Fitting a nanobody to a ParE-like toxin

This site asks a binder to cover nonpolar side chains right next to a strongly acidic helix face, without stranding the carboxylates away from water or a partner. A nearby strand adds backbone groups with hydrogen-bonding needs of their own. The target was a ParE-like toxin domain-containing protein from a type II toxin-antitoxin system of Pseudomonadota, and the binder was a 118-residue nanobody. All structures and binding effects described here were computed, not measured.

Target sequence: MKPNYKPPFSRFVKKAHKPLQLAIEDAVEEICENPEIGEAKVGDLTGIWVYKFKFNRQEYLVAYRPPTPVETEQGAKVELLIIDFYQVGSHENFYDELKRYLRAEG

Starting nanobody: EVQLVESGGGLVQAGGSLRLSCAASGSSVNTFLMRWYRQAPGKQRELVASIWRRGSTNYVDSVKGRFTISRDNAENTLYLQMNSLKPEDTAVYYCWDLTFYDINVEYWGQGTQVTVSS

Folding the sequences together gives this model.
Amino acid sequence: MKPNYKPPFSRFVKKAHKPLQLAIEDAVEEICENPEIGEAKVGDLTGIWVYKFKFNRQEYLVAYRPPTPVETEQGAKVELLIIDFYQVGSHENFYDELKRYLRAEG
Amino acid sequence: EVQLVESGGGLVQAGGSLRLSCAASGSSVNTFLMRWYRQAPGKQRELVASIWRRGSTNYVDSVKGRFTISRDNAENTLYLQMNSLKPEDTAVYYCWDLTFYDINVEYWGQGTQVTVSS
Repeated sequence: MKPNYKPPFSRFVKKAHKPLQLAIEDAVEEICENPEIGEAKVGDLTGIWVYKFKFNRQEYLVAYRPPTPVETEQGAKVELLIIDFYQVGSHENFYDELKRYLRAEG
Repeated sequence: EVQLVESGGGLVQAGGSLRLSCAASGSSVNTFLMRWYRQAPGKQRELVASIWRRGSTNYVDSVKGRFTISRDNAENTLYLQMNSLKPEDTAVYYCWDLTFYDINVEYWGQGTQVTVSS
């Protein structure tokens, strides 16, 4: 599977110092190896999953969309499967910012 | 800005071995996710193998057990050890690098030809 980074995710990573960037890279790898490792969201966030990890006693969230069952059947080759990464950040305001981004994206 | 240069391709008999190298250079070298792709004449480019920064690897089923992807992080060099080569492995092999710091910027090498004769 190949990660695809949405702008909020990329902006956060660019501003993070190197040790945090490495922790986020590890989280992306874990998600790509096992897309079901996170928690599936409901309601306004249906289709979005969230994975949590700790770094320097701070909890960070990663919002992503795994391939759907339909996309998995259509993309039988692993290289055709994509995981969209929407956002990474600490818990404060994470879900409100994520919902704003998703509404703006349509 | 990353530059990828492949080497080690050539002509080999079926059952033989080759080792491909990909030297990565530039001011923004990123070893987060690197891959080998190949493209046979008249076919679409396909994934062969992947390696993540922590060393996790993935392979397409047709090469599992025959090919090994590896990386030397100190020299920013990606390898593909190809054993038990078959005529079906004949293709141009491409090195690929996905940056983590820029939005989905992918870098490609120019490719190295591998030809496996019967």

Numbering runs sequentially along each chain and follows no antibody scheme. In the starting model, the binder's CDR2 faced the acidic helix, with R53 and R54 pairing with target E25, D26 and E30. In CDR3, F100 lay against target Y5, F9, V13, I24 and E25, while N104 hydrogen-bonded to the target strand. Each variant was made from, and compared with, the best design so far, which I call the reference.

1. Owing to R53H/R54Y/Y101S/D102L, the predicted complex weakened greatly. In the reference, binder R53 formed salt bridges with target E25 and D26, and binder R54 with target D26 and E30. In CDR3, Y101 hydrogen-bonded to target K18 and Q21, whereas D102 had no lasting contact. The variant could not be placed reliably, so its contacts are unknown. Removing two positive charges opposite an acidic helix is a plausible cause, but the four mutations cannot be separated. The starting design remained the reference.

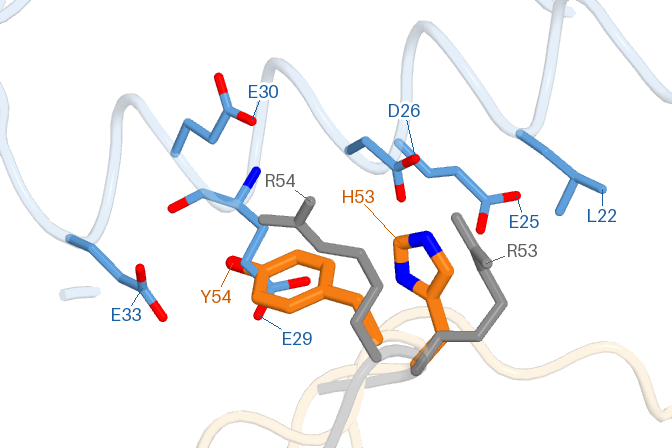
Binder R53H and R54Y, laid onto the earlier design's pose near target E25, D26, E29 and E30, with old side chains gray, new ones orange and target residues blue. Each close-up shows one of several predicted models, with close polar atoms joined by dashes; some don't hold up in repeat predictions, and the text doesn't count them.

2. For the F32Y variant, the predicted verdict was an impaired binder. In CDR1, F32 had rested against target E25 and V28. Tyrosine kept the E25 contact and hydrogen-bonded to target Y5, but lost V28, and binder R53 lost its salt bridge to target D26. The hydroxyl may have shifted the ring off a useful nonpolar contact, at a cost the new bond did not repay. F32 was retained.

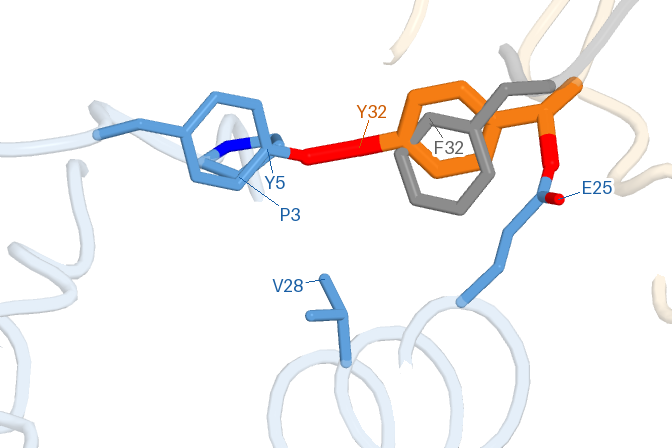
Binder F32Y beside target P3, Y5, E25 and V28.

3. Variant I103M behaved in the calculations as a greatly improved binder. Isoleucine at this CDR3 position had packed only against target S10, while methionine also reached Y5 and V13. A longer, flexible chain with no branch near the backbone probably fitted better between the target's strand and helix. Elsewhere, binder F32 gained contact with target E29, binder R54 stopped packing against target D26, and binder N104 lost its hydrogen bond to target N4. I103M was carried forward in the new reference.

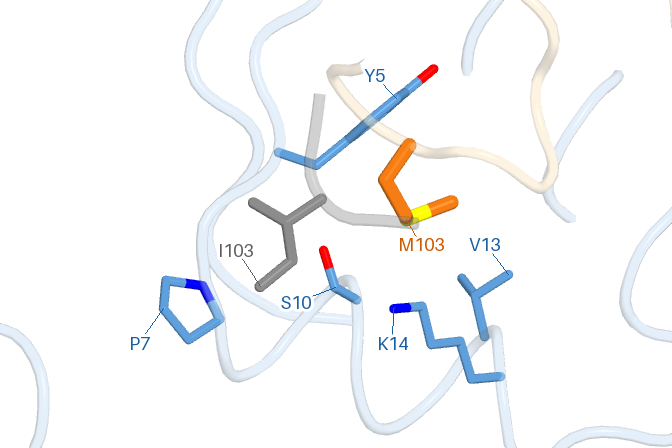
Binder I103M with target Y5, P7, S10, V13 and K14.

4. The combination R53K/Y101L/M103L/N104G was expected to leave the complex about as stable as before. Binder K53 kept the salt bridge to target E25 but not the one to D26. The leucines preserved the existing packing, L101 against target Q21 and L103 against target Y5, S10 and V13. Binder G104 gave up the hydrogen bond to the backbone of target Y5 and only grazed that residue. Meanwhile, target E79 gained a salt bridge from binder R35 and a hydrogen bond from binder N58. A level result like this can conceal gains and losses that cancel. The reference did not change.

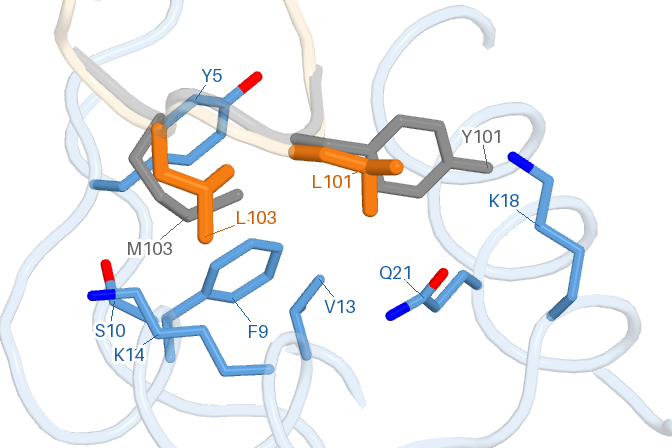
Binder M103L and Y101L near target Y5, S10, V13 and Q21.

5. With L33Y, the modelled complex held together about as well as before. Leucine at this CDR1 position only brushed target M1, and tyrosine made similarly faint contact with target M1, K2 and P3. Other contacts shifted both ways: binder W52 picked up target P3 and E33, for example, while binder F100 lost target V28. The larger ring apparently found no snug place of its own, and it was not adopted.

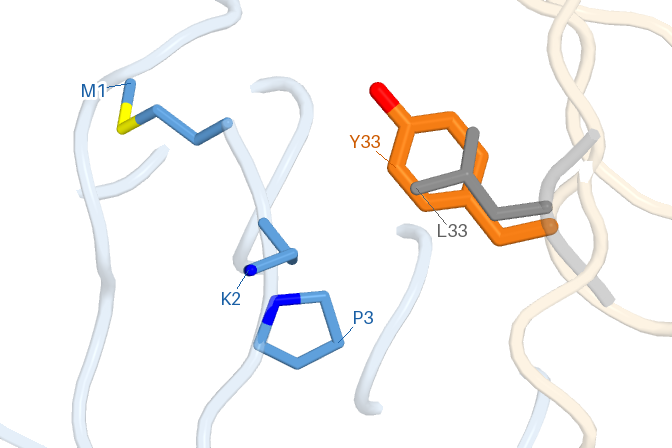
Binder L33Y next to target M1, K2 and P3.

6. On F32V/R54G/Y59H/N104G, the computed verdict was a weaker binder. Binder V32 still touched target E25 but no longer reached V28 or E29. Binder G54 kept a backbone hydrogen bond to target E29 while losing the arginine's salt bridges to E29 and E30. Binder G104 again lacked the bond to target Y5, and binder H59 lost a marginal contact with target E79. Trimming several interface side chains probably removed too much, though this variant could not show which loss mattered. None was kept.

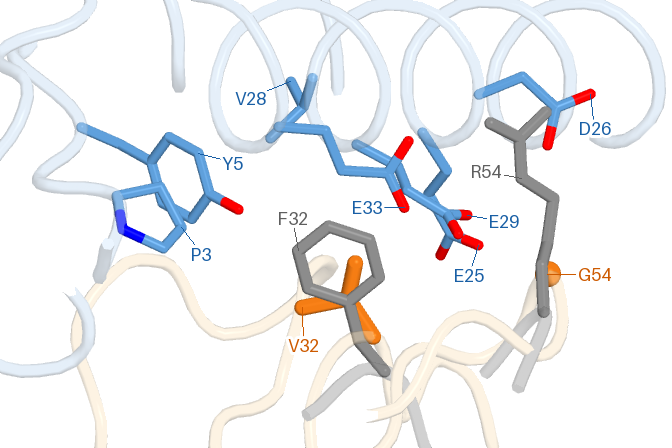
Binder F32V and R54G with target E25, D26, V28 and E29.

7. Variant N104S was predicted to behave as a severely compromised binder. Asparagine had both packed against target Y5 and hydrogen-bonded to its backbone, and serine kept only the packing. Binder R35 and L47 also lost contacts with target E79, although new ones appeared, including a hydrogen bond from binder Y101 to target K18. Serine was probably too short to replace the amide. The bond cannot be the whole explanation, since variant 4 broke even without it, perhaps helped by its other mutations or by glycine's flexibility. N104 stayed.

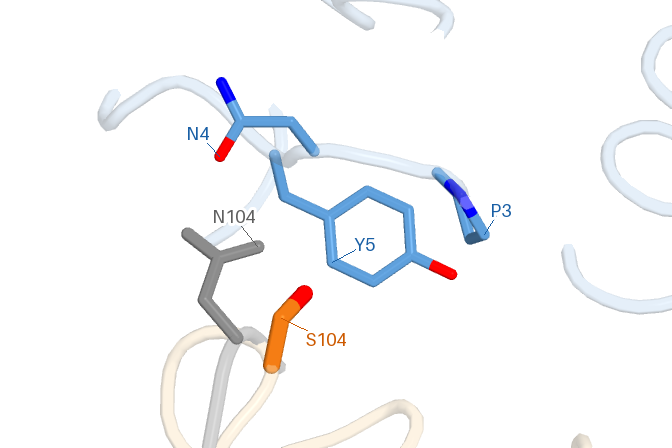
Binder N104S alongside target P3, N4 and Y5.

8. The combination S56T/L98V/F100Y/E106S was expected to weaken the complex greatly. In the reference, binder F100 sat in the largely nonpolar patch around target F9, V13 and I24. Binder L98 covered target P3, binder E106 paired with target K2, and binder S56 lightly touched target E33. No trustworthy pose emerged for the variant. Burying a hydroxyl at position 100 and deleting a salt bridge are both reasonable suspects, but neither was tested alone. The reference stood.

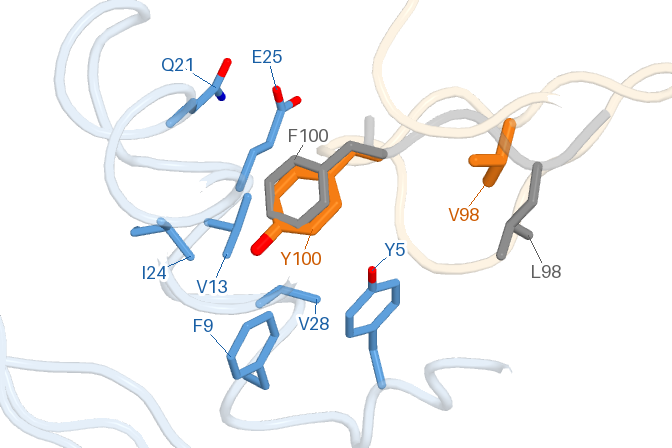
Binder F100Y and L98V with target Y5, F9, V13, I24 and V28.

9. After W52F, the predicted complex stayed about as strong as before. Phenylalanine lay against target E29 and C32 just as the CDR2 tryptophan had, and binder S56 gained packing against target E33. The smaller aromatic ring seemed sufficient here, suggesting that the indole's extra bulk and NH group added little. With no clear advantage to the swap, W52 remained.

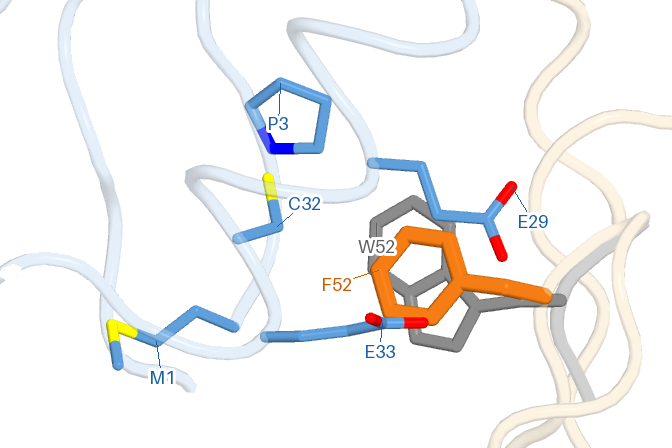
Binder W52F near target E29, C32 and E33.

10. For the F100I variant, the modelled verdict was an impaired binder. Isoleucine still touched target Y5, F9, V13, I24 and E25, but fell short of V28. Among other shifts, binder F32 lost target E29, and binder R35 and L47 lost contacts with target E79 and L80, respectively. Being hydrophobic was apparently not enough, and the broad, flat phenyl ring probably filled this patch better. F100 was kept.

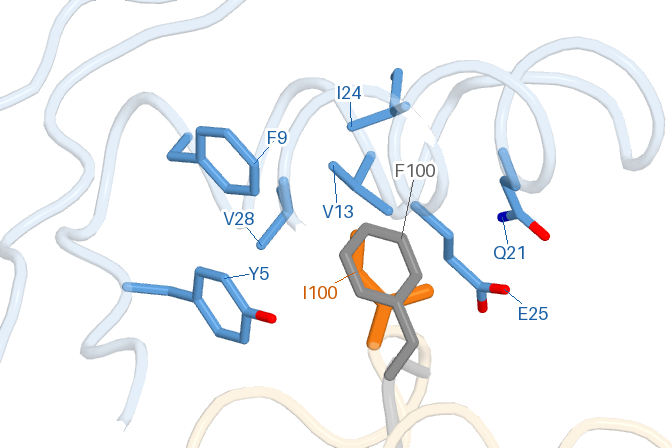
Binder F100I among target Y5, F9, V13, I24, E25 and V28.

11. Variant R53K behaved as an improved binder in the predictions. Arginine had packed against target E25 and formed salt bridges with E25 and D26, whereas lysine kept only the E25 interactions. The contacts therefore do not explain the gain, although the positive charge facing the acidic helix was preserved. R53K joined I103M in the reference.

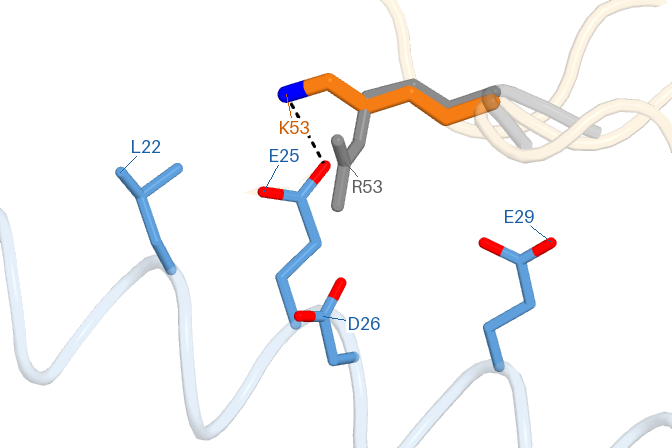
Binder R53K with target L22, E25, D26 and E29.

12. The combination T31R/M34R/L98Q/Y101L was expected to strengthen the complex. Binder positions 31 and 34 in CDR1 had no persistent target contact before or after. Binder Q98 exchanged leucine's packing against target P3 for a glancing approach to K2 and P3, and binder L101 lay against target Q21 as tyrosine had. Binder N58 lost its packing against target E79. These contacts offer no clear reason for the gain, though the arginines might have attracted the acidic face from a distance. All four mutations entered the reference.

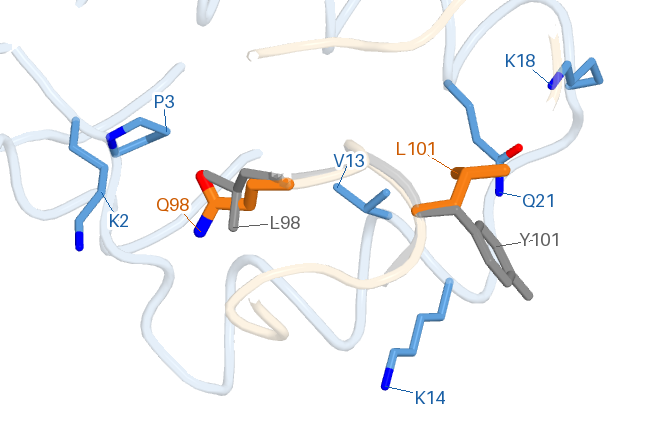
Binder Y101L and L98Q near target K2, P3, K18 and Q21.

13. Owing to L101Y, the computed complex weakened. The restored tyrosine kept the packing against target Q21 and even added a hydrogen bond to target E25. This reversal isolated one mutation of the previous set and showed that leucine was preferred in this background. One possible reason is that the hydroxyl and carboxylate paid more to shed water than they recovered by bonding. L101 was retained.

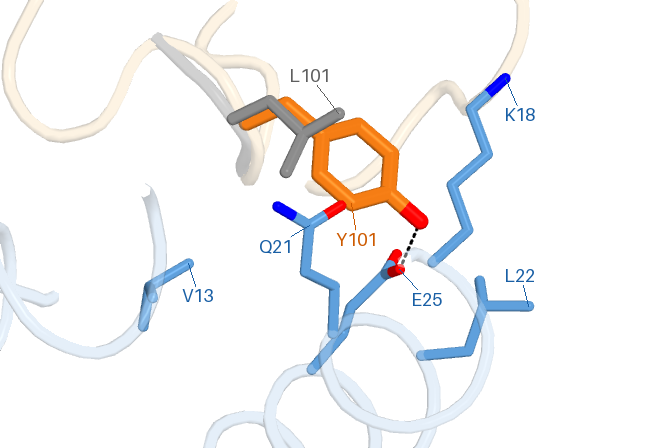
Binder L101Y beside target K18, Q21, L22 and E25.

14. On R31L/D102E/M103L/N104G, the predicted verdict was a poorer binder. Binder positions 31 and 102 still made no stable contact. Binder L103 covered target Y5, S10 and V13 and also reached K14, but G104 lost the hydrogen bond to the target Y5 backbone, and binder F100 slipped away from target V28. Losing the asparagine is a likely contributor given variant 7, though the lost charge at position 31 or the other mutations may have mattered too. The reference was unchanged.

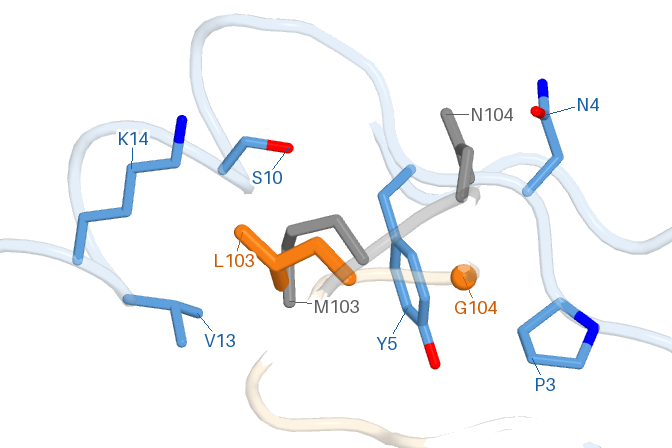
Binder M103L and N104G with target N4, Y5, S10, V13 and K14.

15. Variant R54G behaved, by prediction, much like the reference. Glycine gave up the packing and salt bridges with target E29 and E30, keeping only the hydrogen bond from its own backbone to E29. Such salt bridges may be worth little when water competes for them and a long side chain must be immobilized. This hints that the other mutations drove the decline in variant 6, although the background differed. R54 stayed in place.

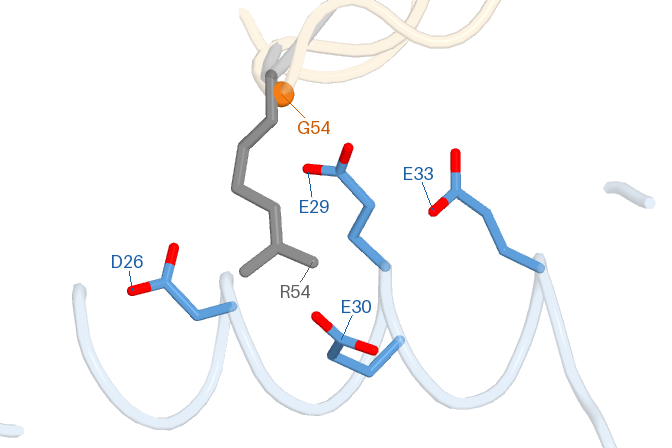
Binder R54G near target D26, E29, E30 and E33.

16. The mutation S56N was expected to leave the complex essentially unchanged. Serine and asparagine at this CDR2 position both hydrogen-bonded to target E33, so either small polar side chain appeared able to do the job. S56 was kept.

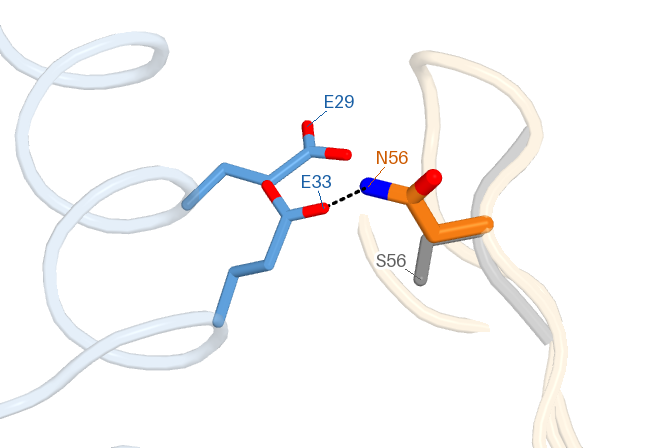
Binder S56N with target E29 and E33.

The best design overall was variant 12, which carried T31R/M34R/R53K/L98Q/Y101L/I103M relative to the start. It was predicted to bind far better than the starting nanobody, and its interface was modelled with confidence.

Final nanobody: EVQLVESGGGLVQAGGSLRLSCAASGSSVNRFLRRWYRQAPGKQRELVASIWKRGSTNYVDSVKGRFTISRDNAENTLYLQMNSLKPEDTAVYYCWDQTFLDMNVEYWGQGTQVTVSS

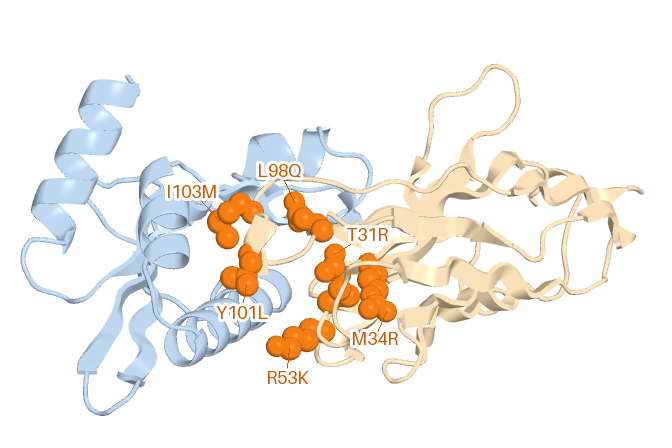
The whole final complex, with the target pale blue, the binder pale orange and the side chains that differ from the start as orange spheres.

For this target, the predictions favored a CDR3 with well-fitted nonpolar side chains: phenylalanine at 100 in the patch around target F9, V13 and I24, methionine at 103 across target Y5, S10 and V13, and leucine at 101 against target Q21. Beside these they favored asparagine at 104, bonded to the backbone of target Y5. Along the acidic helix, they preferred phenylalanine at binder position 32 and lysine at 53, the latter paired with target E25. There was more freedom at binder positions 33, 52, 54 and 56, where the single mutations tried made little difference. The contributions of binder R31, R34 and Q98, and of the salt bridge from binder E106 to target K2, were never isolated.

The predictions argued against isoleucine at binder positions 100 and 103, against shortening N104, and against tyrosine at 32 or 101. They also advised caution about removing both positive charges at 53 and 54, although that was tried only alongside other mutations. Above all, they favored close nonpolar fit and the bond to the target strand over simply adding hydrogen bonds and salt bridges.